# Fitting a nanobody to a putative pre-16S rRNA nuclease

An exposed hydrophobic surface bordered by charges poses a chemical problem: a binder must displace water from the nonpolar groups without leaving polar ones stranded. Here that surface spans loops, strands and helices of a putative pre-16S rRNA nuclease from Bacillota. All structures and changes in binding described here are predictions, not measurements.

Target: MEKRIIAFDIGDKRVGVAVSDPFNTFALPASTFFRTKNAEEDAEKLAALAREKEAGLIVCGLPFNFDGSESAQTIKTKKFAQLLEARTELPVVFEDERFTTMEAERVLISGGVRRENRKQSIDSIAASYILEGYLNKRNKGANQ

Starting nanobody: EVQLVESGGGLVQAGGSLRLSCVASGITLEDSANAWYRQPPGNERDWVATIFGPLTWYADSVKGRFTVSRDNAKNTLYLQMNSLEPEDTATYYCWDDKAEIWGQGTLVTVSS

Computed backbone of the complex, before any changes:
């Protein structure tokens, strides 16, 4: 059985976390990690989470501009992903995240989640859509 | 000891309904994502439905026919299966993400 896949939606203050199911077919929202002012400390704690879930691959969302060009946030994300790769020795793959936060909020509103509780969940659900995008490509590519 | 125990499987005719239950002990389902999977005879285990807090997700093959729910007071996960088809024949398993455990499974057989 393959190792699980963990996904991160890396922001300045928060990181959304999702993990695949044991068969790598469905993305599960997991948690929200609150960042410190020390990126190396943050990366160490997220690496520990990846080890706890016995992950074999990291998926990170890339926040491109609408036109597909790189932004300052894109560069910050790539830098943080390098720290994750170093701490975990796991491959890191990137997925486009331009619309995942809006999708996550739509799902929470349709599910009746109160506004104050949506902030606690939205990051992990956005990460799950990033991971779902990767899983869909991976699984279709394997059979195409 | 931590365990999940499924029940409610059985033989049913196509078009019929069944309700599966999964009772948890040693863990609290409310704090976790919970899912139903199924394993058709001779095939791999496939994802069916997930519940996490108030949110639910379904595989395309069961959407509109199956409903996952949870009774936190009874620490029990449910799967309501309506409009059953022979292709739904499988052993159904419940799963808890936080504890990373499976139940023993309950067999559902849908006859034509």
């Amino acid at each position: 059985m393959e190792k699980r896949i963990i996904a991160f939606d890396i922001g300045d203050k928060r990181v959304g976390v999702a993990v695949s199911d044991p068969f790598n077919t469905f993305a599960l929202p997991a948690s929200t990690f609150f960042r410190t002012k020390n990126a190396e400390e943050d990366a160490e704690k997220l690496a520990a989470l990846a080890r706890e879930k016995e992950a074999g691959l990291i998926v990170c969302g890339l926040p491109f501009n609408f036109d597909g060009s790189e932004s300052a946030q894109t560069i910050k994300t790539k830098k943080f992903a390098q720290l994750l790769e170093a701490r975990t020795e796991l491959p890191v793959v990137f997925e486009d995240e331009r619309f995942t936060t809006m999708e996550a909020e739509r799902v929470l509103i349709s599910g009746g989640v109160r506004r104050e509780n949506r902030k606690q969940s939205i990051d992990s659900i956005a990460a799950s859509y990033i991971l779902e995008g990767y899983l869909n490509k991976r699984n279709k590519g394997a059979n195409q | 000891e931590v365990q999940l125990v499924e029940s409610g499987g059985g033989l049913v005719q196509a078009g019929g309904s069944l309700r599966l239950s999964c009772v948890a002990s040693g863990i609290t389902l409310e704090d976790s994502a919970n899912a139903w999977y199924r394993q058709p005879p001779g095939n791999e285990r496939d994802w069916v439905a997930t519940i996490f807090g108030p949110l639910t997700w379904y595989a395309d093959s069961v959407k509109g026919r199956f409903t996952v729910s949870r009774d936190n007071a009874k620490n029990t996960l449910y799967l309501q299966m309506n409009s059953l088809e022979p292709e739904d024949t499988a052993t159904y398993y419940c799963w808890d993400d936080k504890a990373e455990i499976w139940g023993q499974g309950t067999l559902v057989t849908v006859s034509s």

Numbering is sequential along each chain rather than by an antibody scheme. Every edit is to the binder, and each mutant is built on and compared with the working design, the best so far.

## The binding loops over the target's strands

What follows from p.Phe52Asn/p.Pro54Thr/p.Trp57Val/p.Trp95Tyr, where Phe52 meets target Pro29, Pro54 target Val113, Trp57 target Phe26 and Pro29, and Trp95 target Pro22 and Leu28? The mutant is predicted to be damaging. It cannot be placed reliably, so blaming the reduced aromatic surface is conjecture.

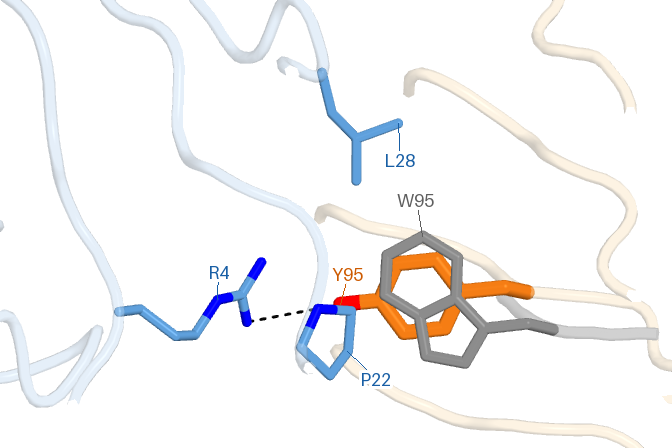
The edit p.Trp95Tyr is shown with the old side chain gray, the new one orange, and target Arg4, Pro22 and Leu28 blue. Dashes in these pictures mark polar contacts in a single prediction; a bond that most other predictions lack is treated as absent in the text.

How does p.Thr50Ile/p.Trp95Phe/p.Asp97Thr/p.Glu100Arg fare, given that Thr50 touches target Phe26, Trp95 and Asp97 share target Leu28, and both acids pair with target Arg4? The result is a predicted loss. The binding geometry is uncertain, though replacing the acids and adding positive charge near target Arg4 may contribute.

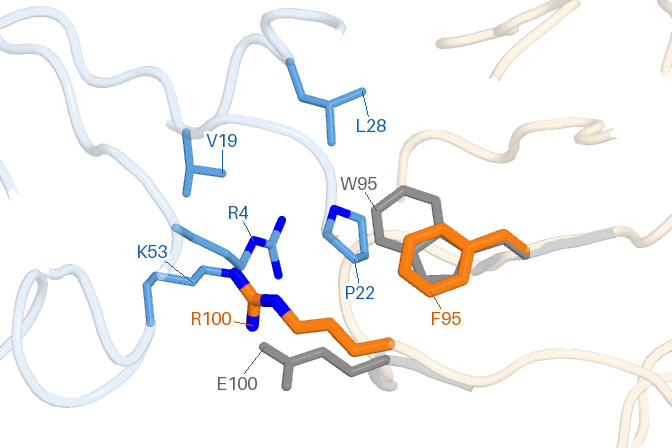
With the mutant laid onto the earlier pose, p.Glu100Arg/p.Trp95Phe appears beside target Arg4, Pro22 and Leu28.

What of p.Ala33Val in CDR1, where alanine only grazes target Leu28? It is predicted to be damaging. No dependable pose emerges, so contacts cannot explain why.

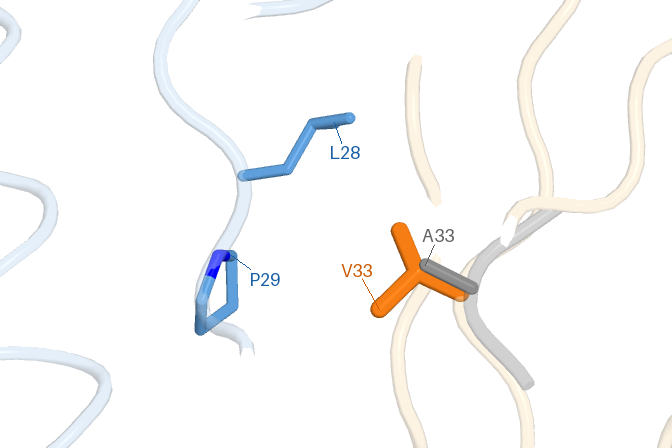
Target Leu28 and Pro29 accompany p.Ala33Val.

What does p.Thr50Leu/p.Phe52Tyr/p.Gly53Ile/p.Asp97Phe do, when Thr50 meets target Phe26, Phe52 target Pro29, Gly53 nothing consistently, and Asp97 target Arg4 and Leu28? It brings a predicted gain and becomes the working design. Phe97 gives up the salt bridge and covers target Val19, Leu28 and Ala30, while Leu50 spans target Phe26 and Leu28. Tyr52 stays on target Pro29, and Ile53 finds no lasting partner. Greater hydrophobic burial plausibly helps, though no single edit can take the credit.

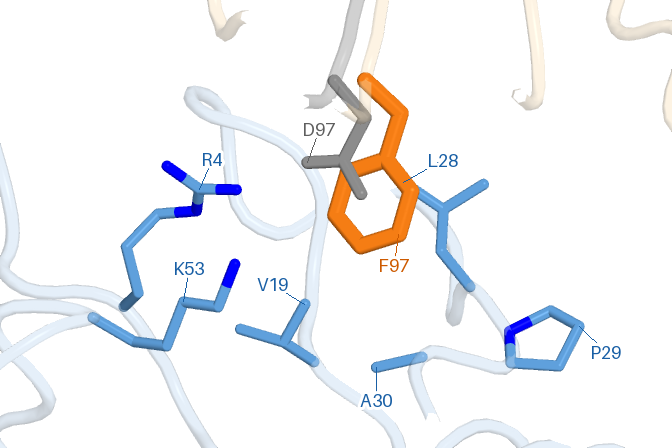
The edit p.Asp97Phe appears among target Arg4, Val19, Leu28 and Ala30.

What happens when p.Glu100Asp shortens the CDR3 acid paired with target Arg4? This is predicted to be advantageous and is carried forward. The salt bridge persists, while binder Ala33 settles against target Leu28 and binder Trp95 against target Phe26. The shorter link may let the surfaces sit closer.

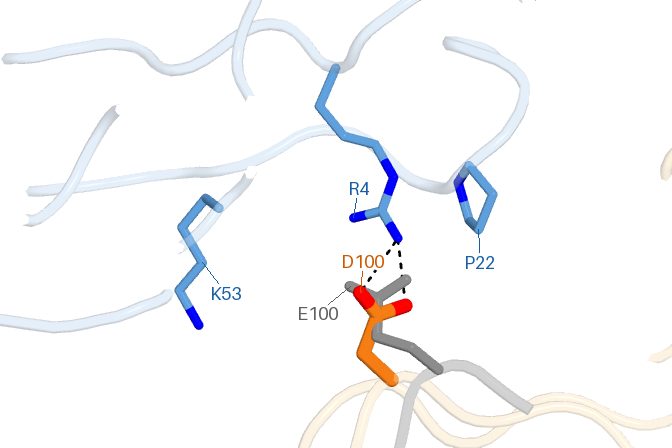
Target Arg4, Pro22 and Lys53 surround p.Glu100Asp.

How does binding respond to p.Phe97Leu, which replaces a ring now lying across target Leu28, Pro29 and Ala30? A large loss is predicted. The mutant has no reliable placement, but leucine probably covers this strand less fully than a broad, flat ring does.

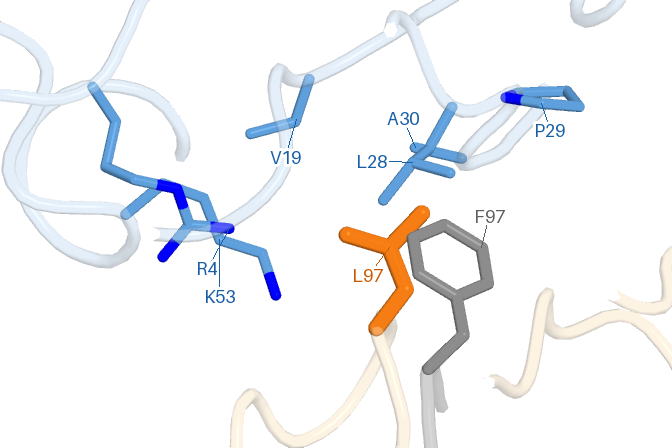
The edit p.Phe97Leu is drawn with target Leu28, Pro29 and Ala30.

## CDR2, its neighbours and the target's helices

What comes of p.Leu50Ile, which moves the branch point of a side chain touching target Phe26? It is predicted to be damaging. Ile50 reaches target Phe26 and Leu28, but the binder shifts, gaining some contacts while its Tyr52 loses a hydrogen bond to target Gln120. The altered seating may cost more than it returns.

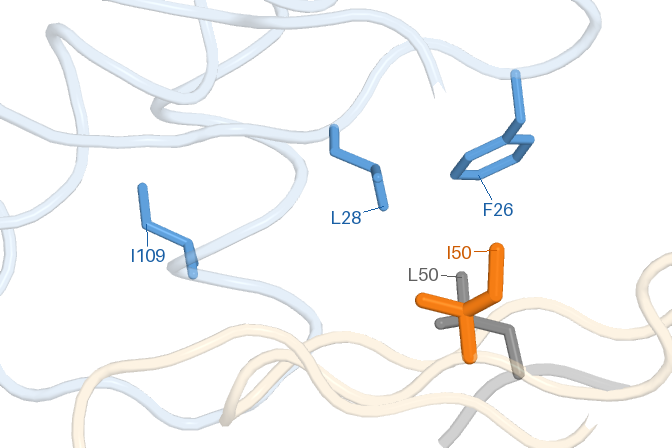
Target Phe26, Leu28 and Ile109 frame p.Leu50Ile.

And p.Pro54Gly, at a proline now resting against target Glu116? A gain is predicted, and the edit joins the working design. Gly54 has no regular partner, but neighbouring Ile53 now reaches target Val113, Glu116 and Asn117, while binder Tyr52 leaves target Gln120. Glycine permits backbone angles that proline forbids, which may let the loop settle.

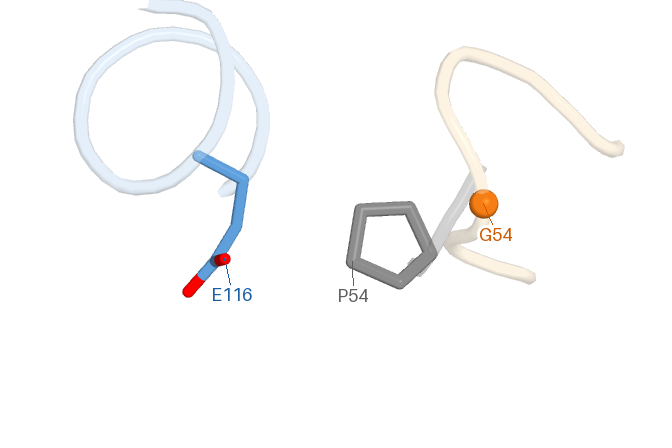
The edit p.Pro54Gly is shown beside target Glu116.

What is the effect of p.Leu50Thr/p.Tyr52Phe/p.Ile53Leu/p.Leu55Ile, at residues whose target partners include Phe26, Pro29, Asn117 and Gly112, respectively? The predicted loss is large. In a shifted pose, Thr50 keeps target Phe26 but loses Ile109, and Leu53 merely brushes target Val113 and Ser121. Phe52 finds target Ile125 and Ile55 finds target Val107 and Leu108, apparently without compensating.

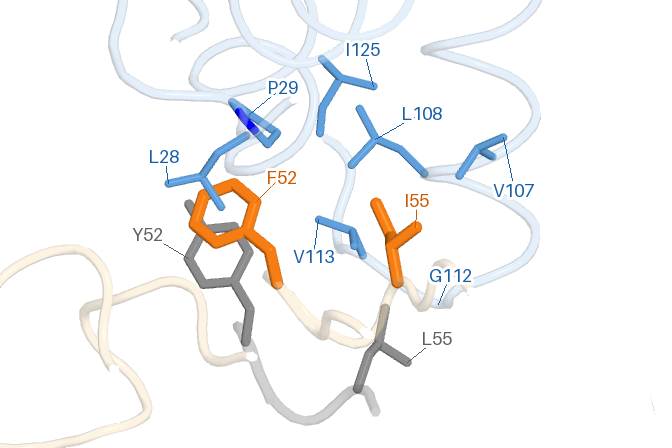
The edits p.Tyr52Phe/p.Leu55Ile appear with target Pro29, Val107, Leu108 and Ile125.

Does p.Ala99Asn matter, at a CDR3 position with no consistent target contact? It is predicted to be strongly damaging. Asn99 also lacks a partner, yet the binder moves, and its Ala33 and Tyr52 leave target Leu28. Direct contacts offer no explanation; a change in loop shape is possible.

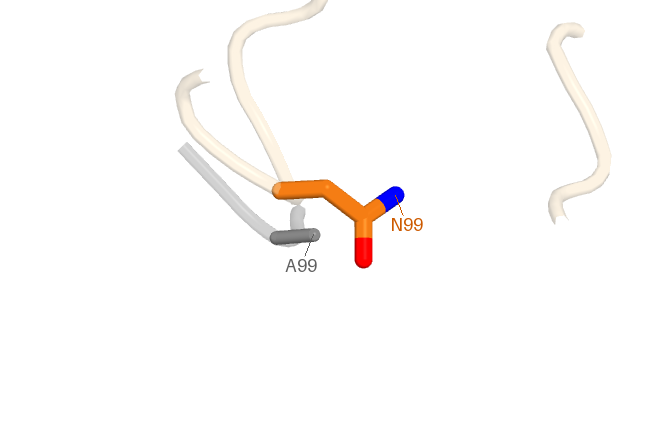
The edit p.Ala99Asn is shown with no target residue near enough to draw.

What about p.Ala33Val/p.Leu50Val/p.Leu55Val/p.Ala99Asn, where Ala33 touches target Leu28, Leu50 target Phe26 and Ile109, Leu55 target Gly112 and Glu116, and Ala99 nothing steadily? The combination is predicted to be advantageous and becomes the working design. The binder reseats, with Val33 on target Pro29, Val50 on target Phe26, Val55 on target Val107 and Leu108, and Asn99 still free. Binder Asp46 gains a hydrogen bond to target Thr25, and binder Tyr52 reaches target Ile125. The edits at 33 and 99 each give a predicted loss alone in earlier designs, so their effects may depend on context or be outweighed here.

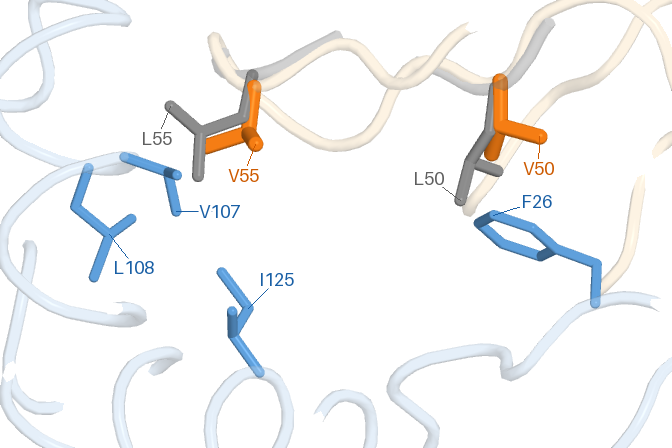
With the old binder laid onto the new pose, p.Leu55Val/p.Leu50Val appears beside target Phe26, Val107 and Leu108.

## Around target Phe26, Pro29 and Leu108

How does p.Val50Thr/p.Tyr52Phe/p.Ile53Leu/p.Gly54Ala compare, when Val50 meets target Phe26, Tyr52 target Pro29, Ser121 and Ile125, and Ile53 target Val113, while Gly54 skims target Gly111 and Val113? It gives a large predicted loss. Most contacts survive and Ala54 touches target Gly111, but Phe52 lacks target Ser121, and the hydrogen bond to target Thr25 disappears. Several conservative edits together may disturb the fit.

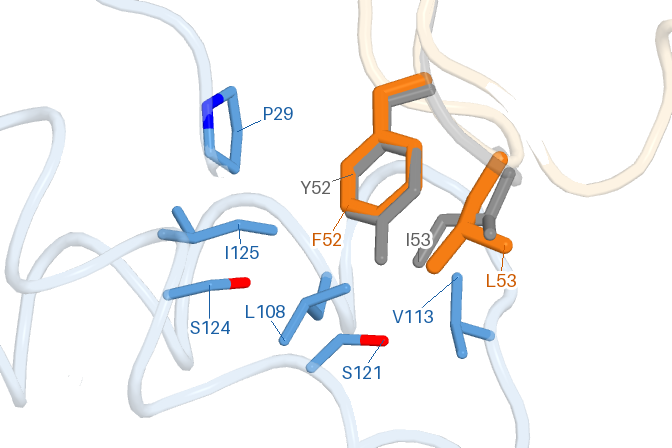
Target Pro29, Val113, Ser121 and Ile125 are drawn around p.Tyr52Phe/p.Ile53Leu.

What results from p.Val33Met/p.Val50Ile/p.Tyr52Ile/p.Phe97Tyr, with Val33 and Tyr52 sharing target Pro29, Val50 on target Phe26, and Phe97 on target Leu28 and Ala30? This mutant is predicted to be severely damaging. Its pose is unresolved, leaving crowding or a buried hydroxyl as possibilities only.

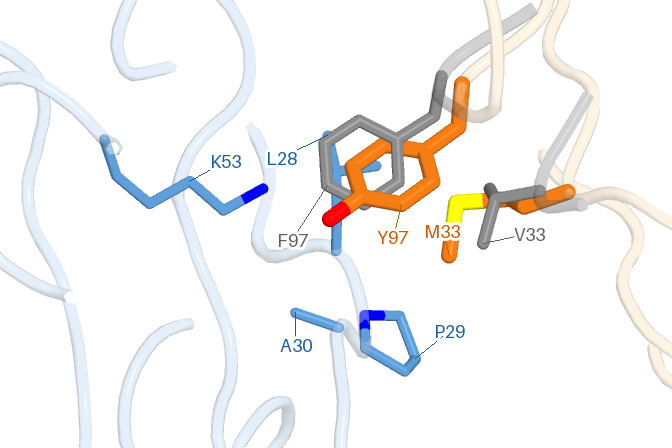
The edits p.Phe97Tyr/p.Val33Met appear with target Leu28, Pro29 and Ala30.

What if p.Val55Leu lengthens the side chain against target Val107 and Leu108? A large predicted loss follows. Leu55 keeps those partners and adds target Val113, but binder Trp57 loses its hydrogen bond to target Tyr129. Although earlier working designs carry leucine here, in this pose its bulk may displace the tryptophan.

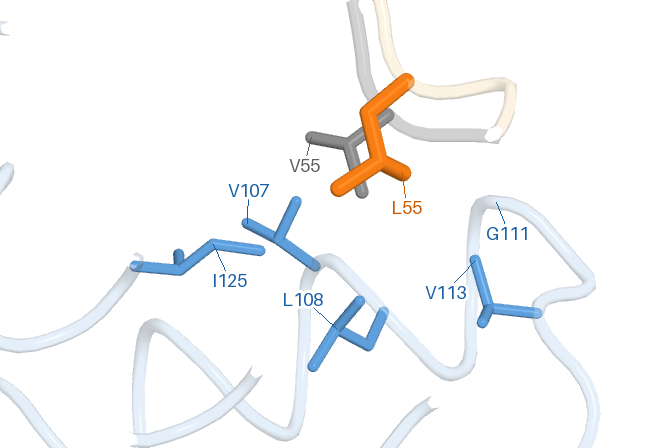
Target Val107, Leu108 and Val113 flank p.Val55Leu.

How does p.Val50Met fare in place of the valine touching target Phe26? It is predicted to be highly damaging. Met50 retains that contact and binder Trp57 gains target Ile125, but binder Asp46 and Trp47 both lose target Thr25. The longer chain may hold the framework away from this loop.

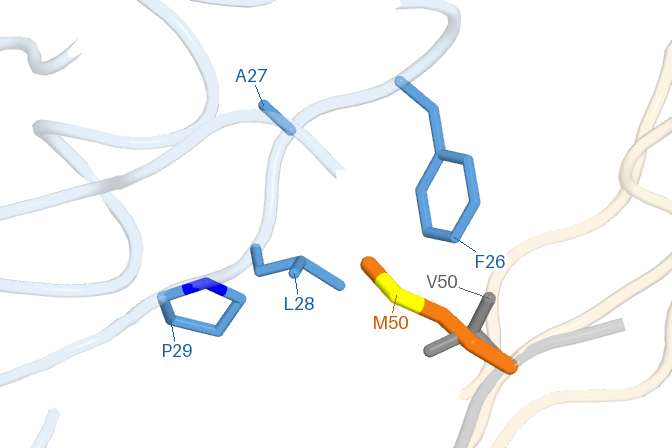
The edit p.Val50Met is shown with target Phe26, Ala27, Leu28 and Pro29.

What does p.Tyr52Leu do where the ring meets target Pro29, Ser121 and Ile125? The answer is a predicted loss. Leu52 keeps target Pro29 and Ile125 but misses Ser121, and binder Val33 loses target Pro29. Tyrosine's reach probably bridges strand and helix better.

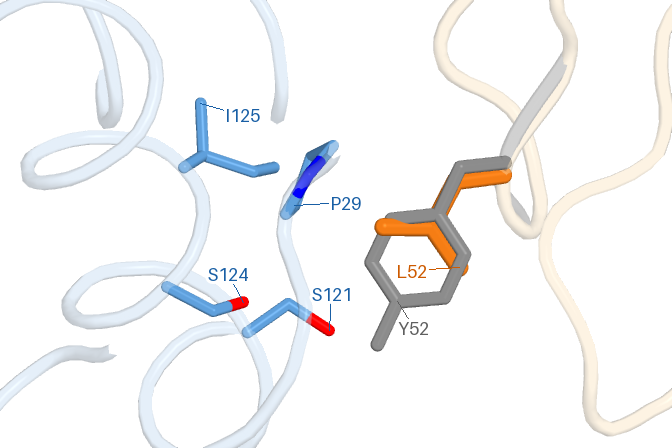
Target Pro29, Ser121, Ser124 and Ile125 surround p.Tyr52Leu.

What follows from p.Val33Ala/p.Tyr52Leu/p.Val55Leu/p.Phe97Leu, where Val33 and Tyr52 meet target Pro29, Val55 target Val107 and Leu108, and Phe97 target Leu28 and Ala30? It is predicted to be strongly damaging. Ala33 hardly reaches target Pro29, and Leu52 misses target Ser121. Leu55 adds target Gly111 and Val113, while Leu97 adds target Val19 and a backbone hydrogen bond to target Lys53. Hydrogen bonds to target Thr25 and Tyr129 vanish, however, perhaps outweighing the additions.

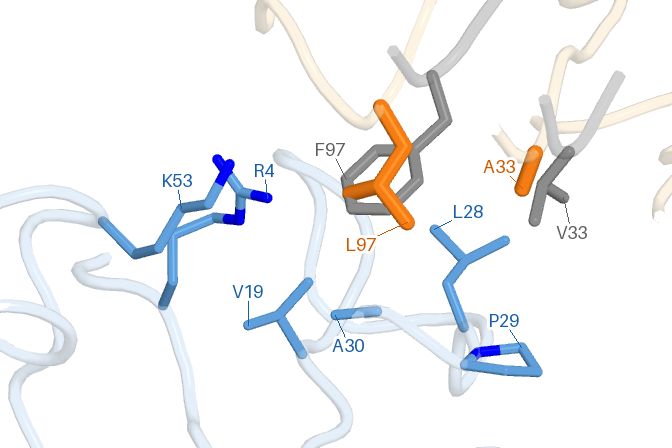
The edits p.Phe97Leu/p.Val33Ala appear among target Val19, Leu28, Pro29, Ala30 and Lys53.

## The whole interface

The best design carries p.Ala33Val/p.Thr50Val/p.Phe52Tyr/p.Gly53Ile/p.Pro54Gly/p.Leu55Val/p.Asp97Phe/p.Ala99Asn/p.Glu100Asp. It shows a large predicted gain over the start, with a confidently modelled interface.

Its sequence: EVQLVESGGGLVQAGGSLRLSCVASGITLEDSVNAWYRQPPGNERDWVAVIYIGVTWYADSVKGRFTVSRDNAKNTLYLQMNSLEPEDTATYYCWDFKNDIWGQGTLVTVSS

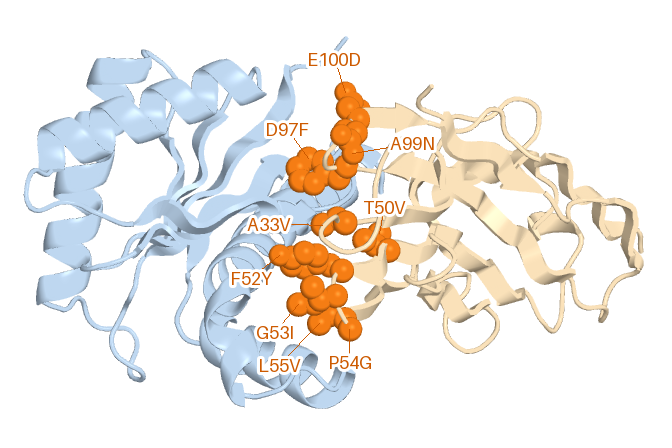
The final complex shows the target pale blue and the binder pale orange, with side chains that differ from the start as orange spheres.

The predictions favor aromatic cover for the target's strands and loops: binder Phe97 on target Leu28 and Ala30, binder Trp95 on target Pro22 and Leu28, and binder Tyr52 between target Pro29, Ser121 and Ile125. In the binder's framework, Tyr37, Arg45 and Trp102 gather around target Phe23, and Trp47 lies against target Phe26.

Alongside these rings, the final pose favors compact binder valines at 50, facing target Phe26, and 55, facing target Val107 and Leu108. Glycine is preferred to proline at 54, beside the Ile53 that meets target Val113. Aspartate is preferred to glutamate at 100, although its salt bridge is absent from the final model.

Hydrogen bonds from binder Asp46 to target Thr25 and binder Trp57 to target Tyr129 appear worth preserving, since their disappearance accompanies large predicted losses. The predictions argue against lengthening the valines at 50 and 55, swapping the rings at 52 or 97 for leucine, or accepting a new local contact without checking what it costs elsewhere.